A binder at this site on an acyl carrier protein from Acidimicrobiia had a mixed chemical problem to solve. Hydrophobic helical side chains lay beside glutamates, and the helix ends offered bare backbone in need of hydrogen-bond partners. The binder was a nanobody, numbered sequentially along its chain rather than by an antibody scheme. Nothing here was measured: all structures and binding effects were computed.

Target sequence: MKTLTNEAANAIVVEAICAVAPDTANELAGIGLDQDVFQALELDSMDHVNVITRIWEETGIEIAERDYGRLRTLDSLTTFLISAMGSGSERPKSV

Starting nanobody: QVQLQESGGGLVQPGGSLRLSCAASGTSFSSGGLGWYRQAPGKERELVASILRSGIIFYAESVEGRFTISRDNVKNTLYLQMNSLKPEDTAMYYCRDFRSGSWGQGTQVTVSS

Folding the sequences together gives this model.
């Protein structure tokens, strides 16, 4: 069952990419979740920063610069937001 | 440093209504997203409604059409209007400021006949 956190996180990531690169919307559905979405859409490092900035503007959730390199796929961006927005559902044990 | 305090919970019968408030003090709500979460006994805390800086709103399917989230930036207050309450809505309800990560202390909602 999808949670609101999962649905909201996905919608925020997709909206941010489409806002930064509106001509890419038709291609986005065909990109694998573990594929570098910026490379696949031929978006440069400024576009990547602009996507992260838009996510921050909407949510207030800060993404540290050291994490940018690992936040380049639909899966990684969505998972980051799910963790940040759903901290009540996350296990602190991390085992 | 934002401090959050929920209020408005209580005991209601099924079909009843409650309006939850979350007041911010210290500083205003941050300029980002806010959310209402709930935690039923033995379950994990779940997001039930959120509102983003631009005003985009998300609702969990289980509450859509029954709950309404809103914010008043002048009063530094987040609201959750809960209508047509069901026993499965019984939970501790928390507000959260996503930018700071701050949580309120929670307010109990109990829906029982």
């Amino acid at each position: 069952m999808k949670t609101l956190t999962n649905e909201a996180a996905n919608a925020i990531v997709v909206e941010a990419i489409c806002a930064v690169a509106p001509d890419t919307a038709n291609e986005l559905a065909g990109i694998g979740l573990d594929q570098d979405v910026f490379q696949a859409l031929e978006l440069d490092s400024m576009d990547h920063v602009n996507v992260i900035t838009r996510i921050w503007e909407e949510t207030g959730i800060e993404i540290a610069e050291r994490d940018y390199g690992r936040l380049r796929t639909l899966d990684s961006l969505t998972t980051f937001l799910i963790s940040a927005m759903g901290s009540g559902s996350e296990r602190p044990k991390s085992v | 440093q934002v401090q959050l305090q929920e209020s408005g919970g209580g005991l209601v019968q099924p079909g009843g209504s409650l309006r939850l408030s979350c007041a911010a003090s210290g500083t205003s709500f941050s300029s980002g997203g806010l959310g209402w979460y709930r935690q039923a006994p033995g379950k994990e805390r779940e997001l039930v409604a959120s509102i983003l800086r631009s005003g985009i709103i998300f609702y969990a399917e289980s509450v859509e059409g029954r709950f309404t989230i809103s914010r008043d930036n002048v009063k530094n207050t987040l609201y959750l209007q809960m209508n047509s309450l069901k026993p499965e809505d019984t939970a501790m309800y928390y507000c959260r400021d996503f930018r700071s990560g701050s949580w309120g202390q929670g307010t109990q909602v109990t829906v029982s006949s």

In the starting model, the binder's L47, L52 and F58 covered the target's L4, A8, A11 and I12. Binder G33, R53 and S54 hydrogen-bonded to target E58 or T59. Binder Y37 and R96 reached the target backbone around A84 and M85, while F98 and R99 lay against the stretch formed by target G60, I61 and M85. This design was the first incumbent, the running best on which each round's edits were made.

The first round tried L52D+F58Y in CDR2. Binder L52 had rested on target I12 and E58, and binder F58 on target L4, A8, A11 and I12. The variant ranked far lower and yielded no reliable pose. An aspartate between an isoleucine and a glutamate would plausibly suffer both desolvation and repulsion, but its effect could not be separated from that of the tyrosine.

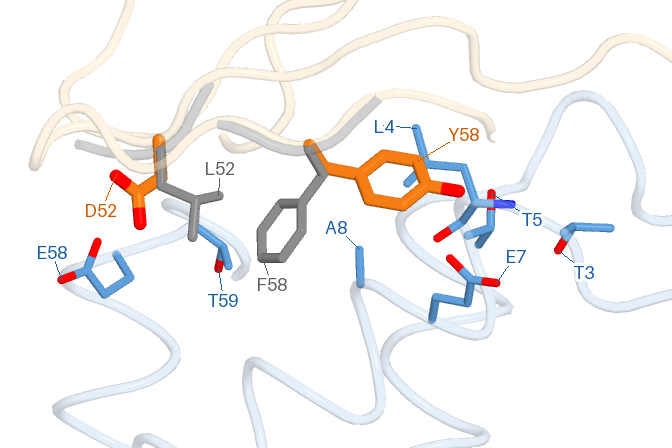
L52D+F58Y overlaid on the earlier pose near target L4, A8, E58 and T59, with old side chains gray, new ones orange and target residues blue. Throughout, dashed lines are the polar contacts of just the one model drawn; a bond that most other predictions lack is treated as absent in the text.

G32L+F58L paired a change at a CDR1 glycine, which had only grazed target E58, T59 and G60, with another replacement of the phenylalanine on the L4 to I12 helix. Predicted affinity fell sharply, and the complex could not be modelled with confidence. Either crowding at the glycine or loss of the ring's broad face might have been responsible.

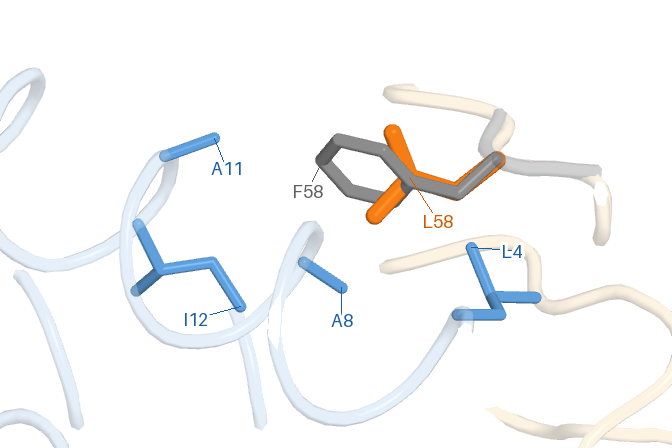
F58L overlaid on the earlier pose, with target L4, A8, A11 and I12.

In L52H+R96T, the edits replaced the leucine on target I12 and E58 and the CDR3 arginine that hydrogen-bonded to the backbone of target A84 and M85. This design also ranked far lower, with no dependable pose. Threonine was probably too short to reach that backbone, although the more polar histidine may have contributed.

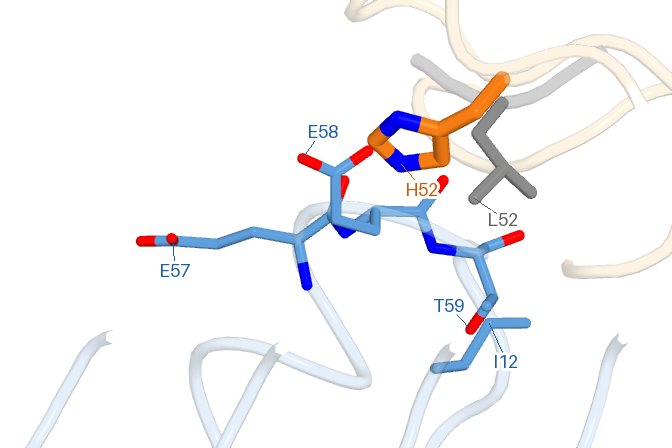
L52H overlaid on the earlier pose, with target I12, E57, E58 and T59.

F58V+R96S shortened both the binder's helix-covering phenylalanine and that backbone-binding arginine. The pair was predicted to bind more weakly. Valine kept target L4 and A8 but gave up A11 and I12, and serine found no lasting partner. The pose shifted, bringing binder Y37 onto target G88 and binder L47 onto M85 and G86, while binder R53 left target E57. The new framework contacts apparently did not make up for the losses.

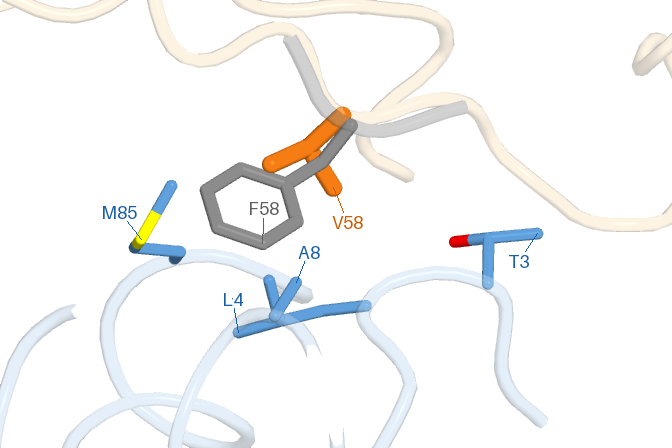
F58V, with the old binder overlaid on the new pose, beside target L4, A8 and M85.

The next round tested G101S, at a CDR3 position with no consistent target contact. It ranked higher and became the incumbent. The serine only brushed target S89, too little to explain the gain, though replacing a flexible glycine may have steadied the loop.

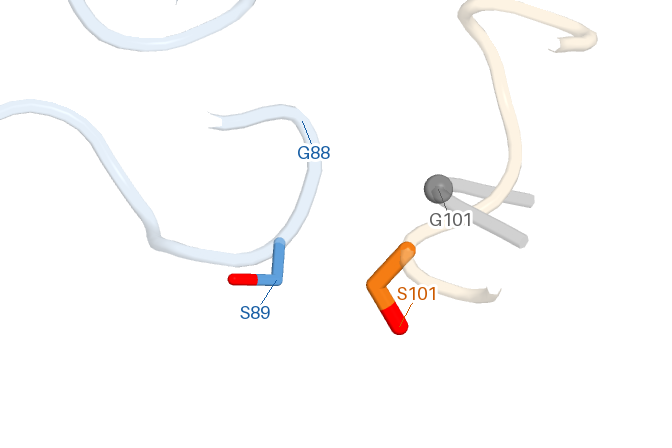
G101S beside target G88 and S89.

S31R lengthened a CDR1 residue that had been at the edge of target E57. Predicted affinity was essentially unchanged, so the incumbent stayed. Despite the acid nearby, the arginine made no stable contact and presumably remained in solvent.

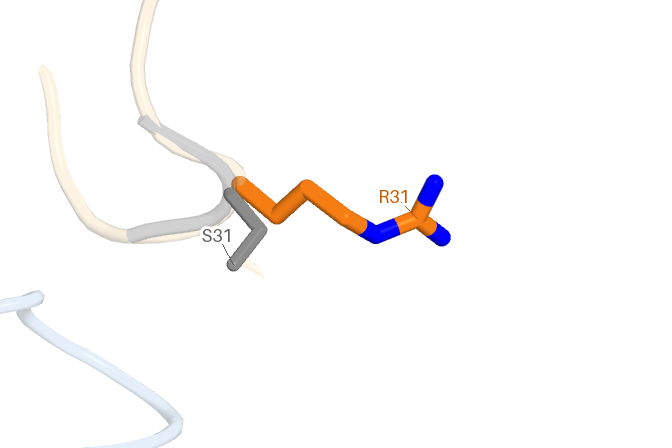
S31R, with no target residue close enough to be drawn.

S50M changed a CDR2 serine that had no persistent contact with the target. Predicted affinity increased, and the edit was carried forward alongside G101S. The methionine settled against target M85. A flexible nonpolar chain probably filled space that serine had been too short to occupy.

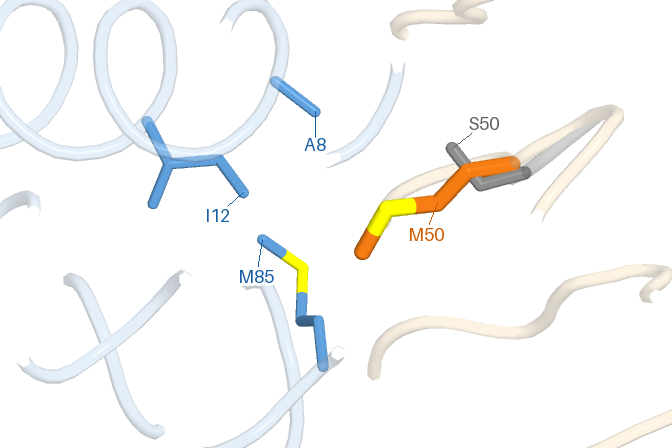
S50M with target A8, I12 and M85.

L52V trimmed the binder leucine lying on target I12 and E58. The variant ranked about level with the incumbent and was not adopted. Valine held on to E58 but lost I12, suggesting that this particular contact with I12 was dispensable.

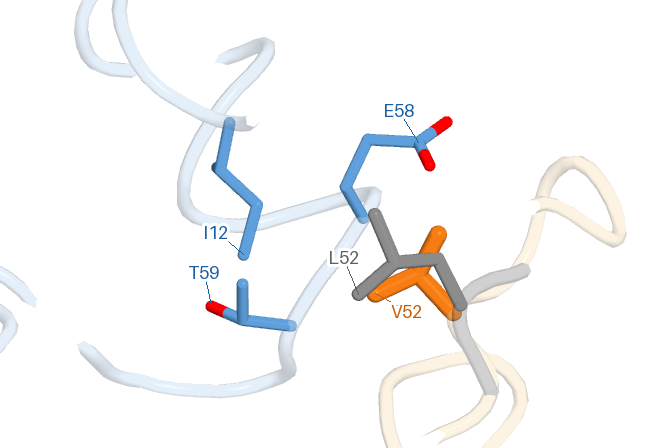
L52V with target I12, E58 and T59.

L52F enlarged the same leucine, again starting from its contacts with I12 and E58. There was no appreciable change in predicted affinity, and leucine stayed. The ring spread over target A8, I12, E58, T59 and M85, while binder M50 gained target L4 and binder F58 gained E7. However, binder G33 lost a backbone hydrogen bond to target E58, which may have offset the added packing. The position evidently tolerated nonpolar side chains of quite different sizes.

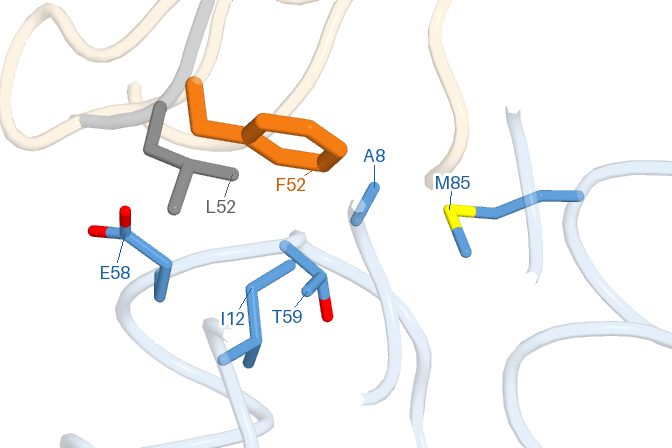
L52F among target A8, I12, E58, T59 and M85.

M50E put a carboxylate in place of the binder methionine that leaned on target M85. The edit was expected to reduce affinity severely, and no convincing pose emerged. Glutamate has roughly methionine's reach, so the likely problem was burying a charge against a hydrophobic surface.

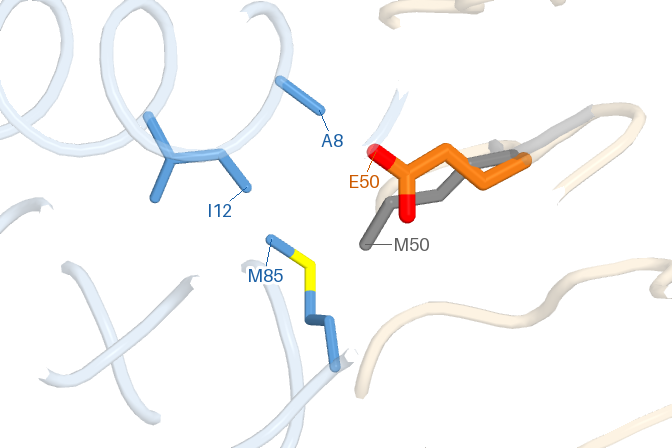
M50E overlaid on the earlier pose, with target A8, I12 and M85.

G32L was then tried alone, at the glycine that skimmed target E57 through G60. Predicted affinity was much lower. Leucine made only glancing contact with target E58, and although binder M50 picked up A8, neighboring G33 lost its backbone hydrogen bond to E58. Glycine probably allowed a close approach or a loop shape that leucine could not. This edit may therefore have been enough to account for the earlier G32L+F58L result.

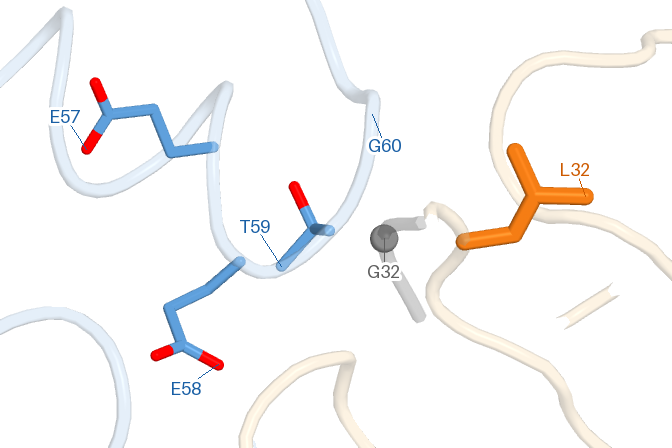
G32L beside target E57, E58, T59 and G60.

S54K replaced a CDR2 serine that hydrogen-bonded to target E58 through both its backbone and its side chain. The variant was predicted to bind much more weakly. Lysine lay against E58 without those bonds and came close to the target's positively charged R54, while binder L52 slid from E58 to T59. Lost hydrogen bonds and repulsion together seemed the best explanation, a reminder that an acidic patch can have basic neighbors.

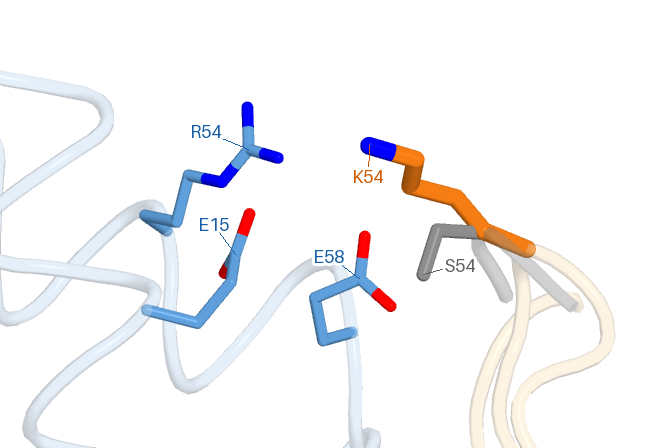
S54K with target E15, R54 and E58.

S28D+S31R altered two CDR1 serines, the first without a regular target contact and the second just touching target E57. Predicted affinity was higher, and both edits entered the incumbent. The aspartate had no stable partner and the arginine merely grazed E57, although binder R96 regained a hydrogen bond to the backbone of target M85. The edited residues' contacts did not explain the gain. S31R alone had been neutral in an earlier background, which pointed to S28D or the combination, but S28D was never tested separately.

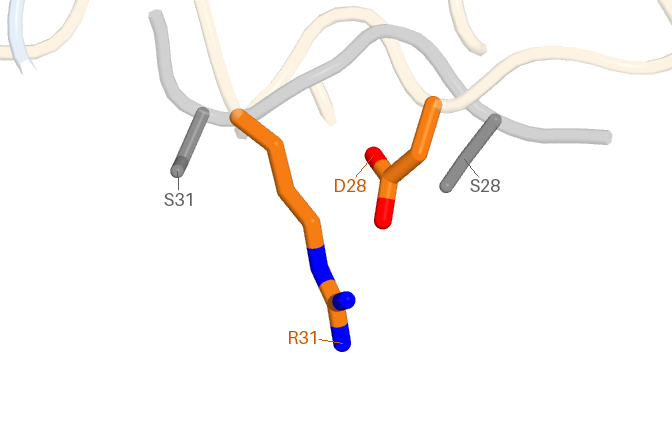
S28D+S31R, with no target residue near enough to be drawn.

R53K exchanged a well-connected CDR2 arginine. It had packed against target E57 and E58, hydrogen-bonded to the backbone of each, and formed a salt bridge with E58. The two designs ranked about equally, and arginine was retained. Lysine preserved the packing and the backbone-to-backbone bond with E58 but lost the other polar contacts, so these seemed to add little beyond what a long, basic side chain supplied.

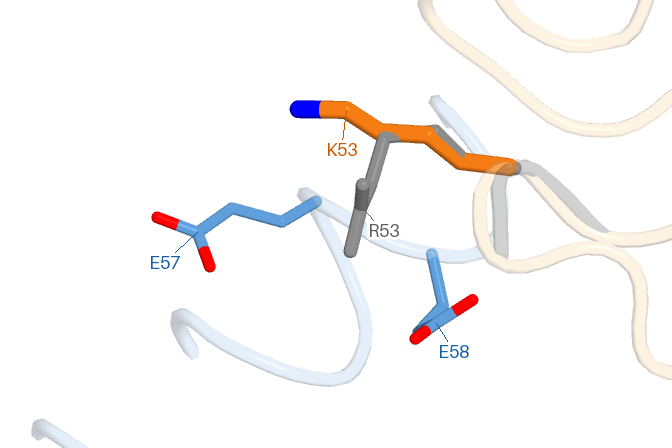
R53K against target E57 and E58.

I56Y introduced a ring where a CDR2 isoleucine had rested on target E15. Predicted affinity decreased, and the edit was dropped. Tyrosine made no sustained contact, perhaps because it could not lie along the glutamate as the compact isoleucine had.

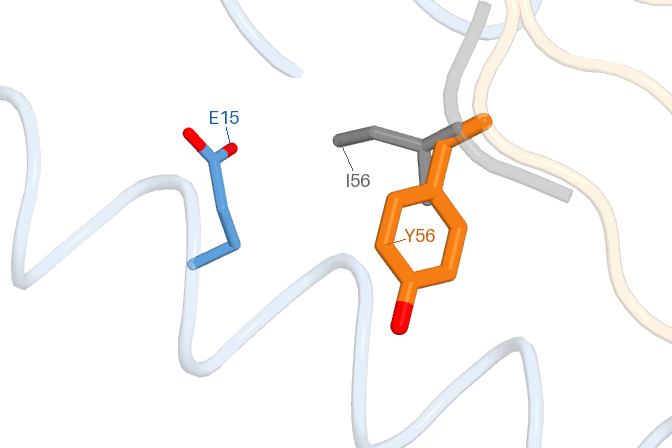
I56Y beside target E15.

F98V shrank the CDR3 phenylalanine that spanned target I61 and M85. The design ranked far below the incumbent. Valine reached only I61, and binder R53 lost its packing on target E57, while binder W103 gained G88. The ring's ability to bridge both hydrophobic residues was probably what mattered.

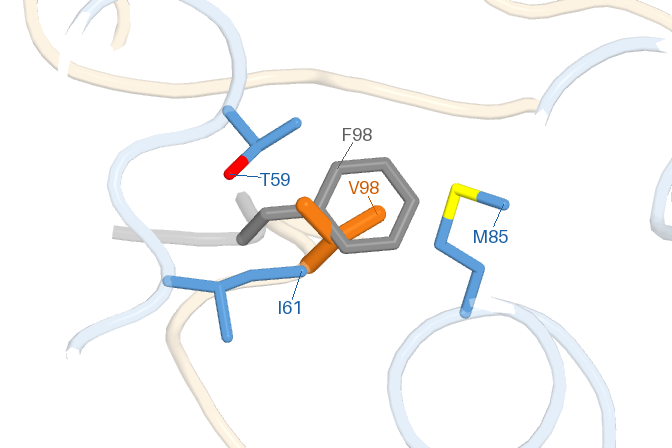
F98V with target T59, I61 and M85.

G33D+R53N changed the binder glycine whose backbone bonded to target E58 and T59, together with the arginine on E57 and E58. Predicted affinity dropped steeply, and no trustworthy pose was found. Adding an acid and removing a base beside these glutamates could have caused repulsion, and any side chain at position 33 might have obstructed the backbone pairing. Neither edit was isolated.

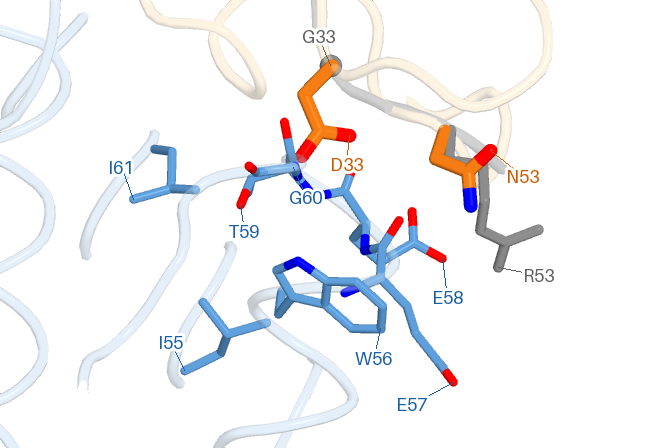
G33D+R53N overlaid on the earlier pose, beside target E57, E58, T59 and G60.

The best design overall carried S28D+S31R+S50M+G101S. It ranked far above the starting nanobody, with a confidently predicted interface.

Final nanobody: QVQLQESGGGLVQPGGSLRLSCAASGTDFSRGGLGWYRQAPGKERELVAMILRSGIIFYAESVEGRFTISRDNVKNTLYLQMNSLKPEDTAMYYCRDFRSSSWGQGTQVTVSS

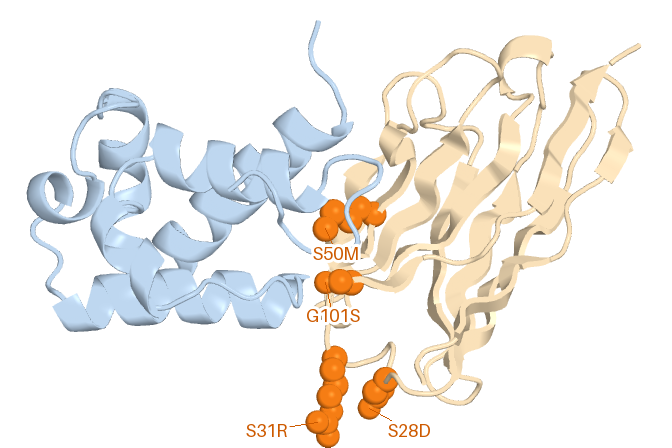
The final complex, with the target pale blue, the binder pale orange and side chains that differ from the start as orange spheres.

The predictions favored a binder that covered the target's hydrophobic surface while keeping its backbone hydrogen bonds. Target M85 was best served by methionine at binder position 50 and phenylalanine at 98, the latter also covering I61. Binder position 52 accepted valine, leucine or phenylalanine, and isoleucine at 56 suited target E15. Binder F58 on the A8 to I12 helix and R96 on the backbone from A84 to G86 looked worth keeping, although both were only ever changed in pairs. Around target E57 to T59, the models favored glycine at binder 32, probably also at 33, arginine or lysine at 53, and a small hydrogen-bonding serine at 54. Serine at 101 and the D28 and R31 pair helped for less evident reasons. The changes to avoid were a charge against M85, bulk at binder 32 or 56, a small side chain at 98, and a positive charge near the target's R54.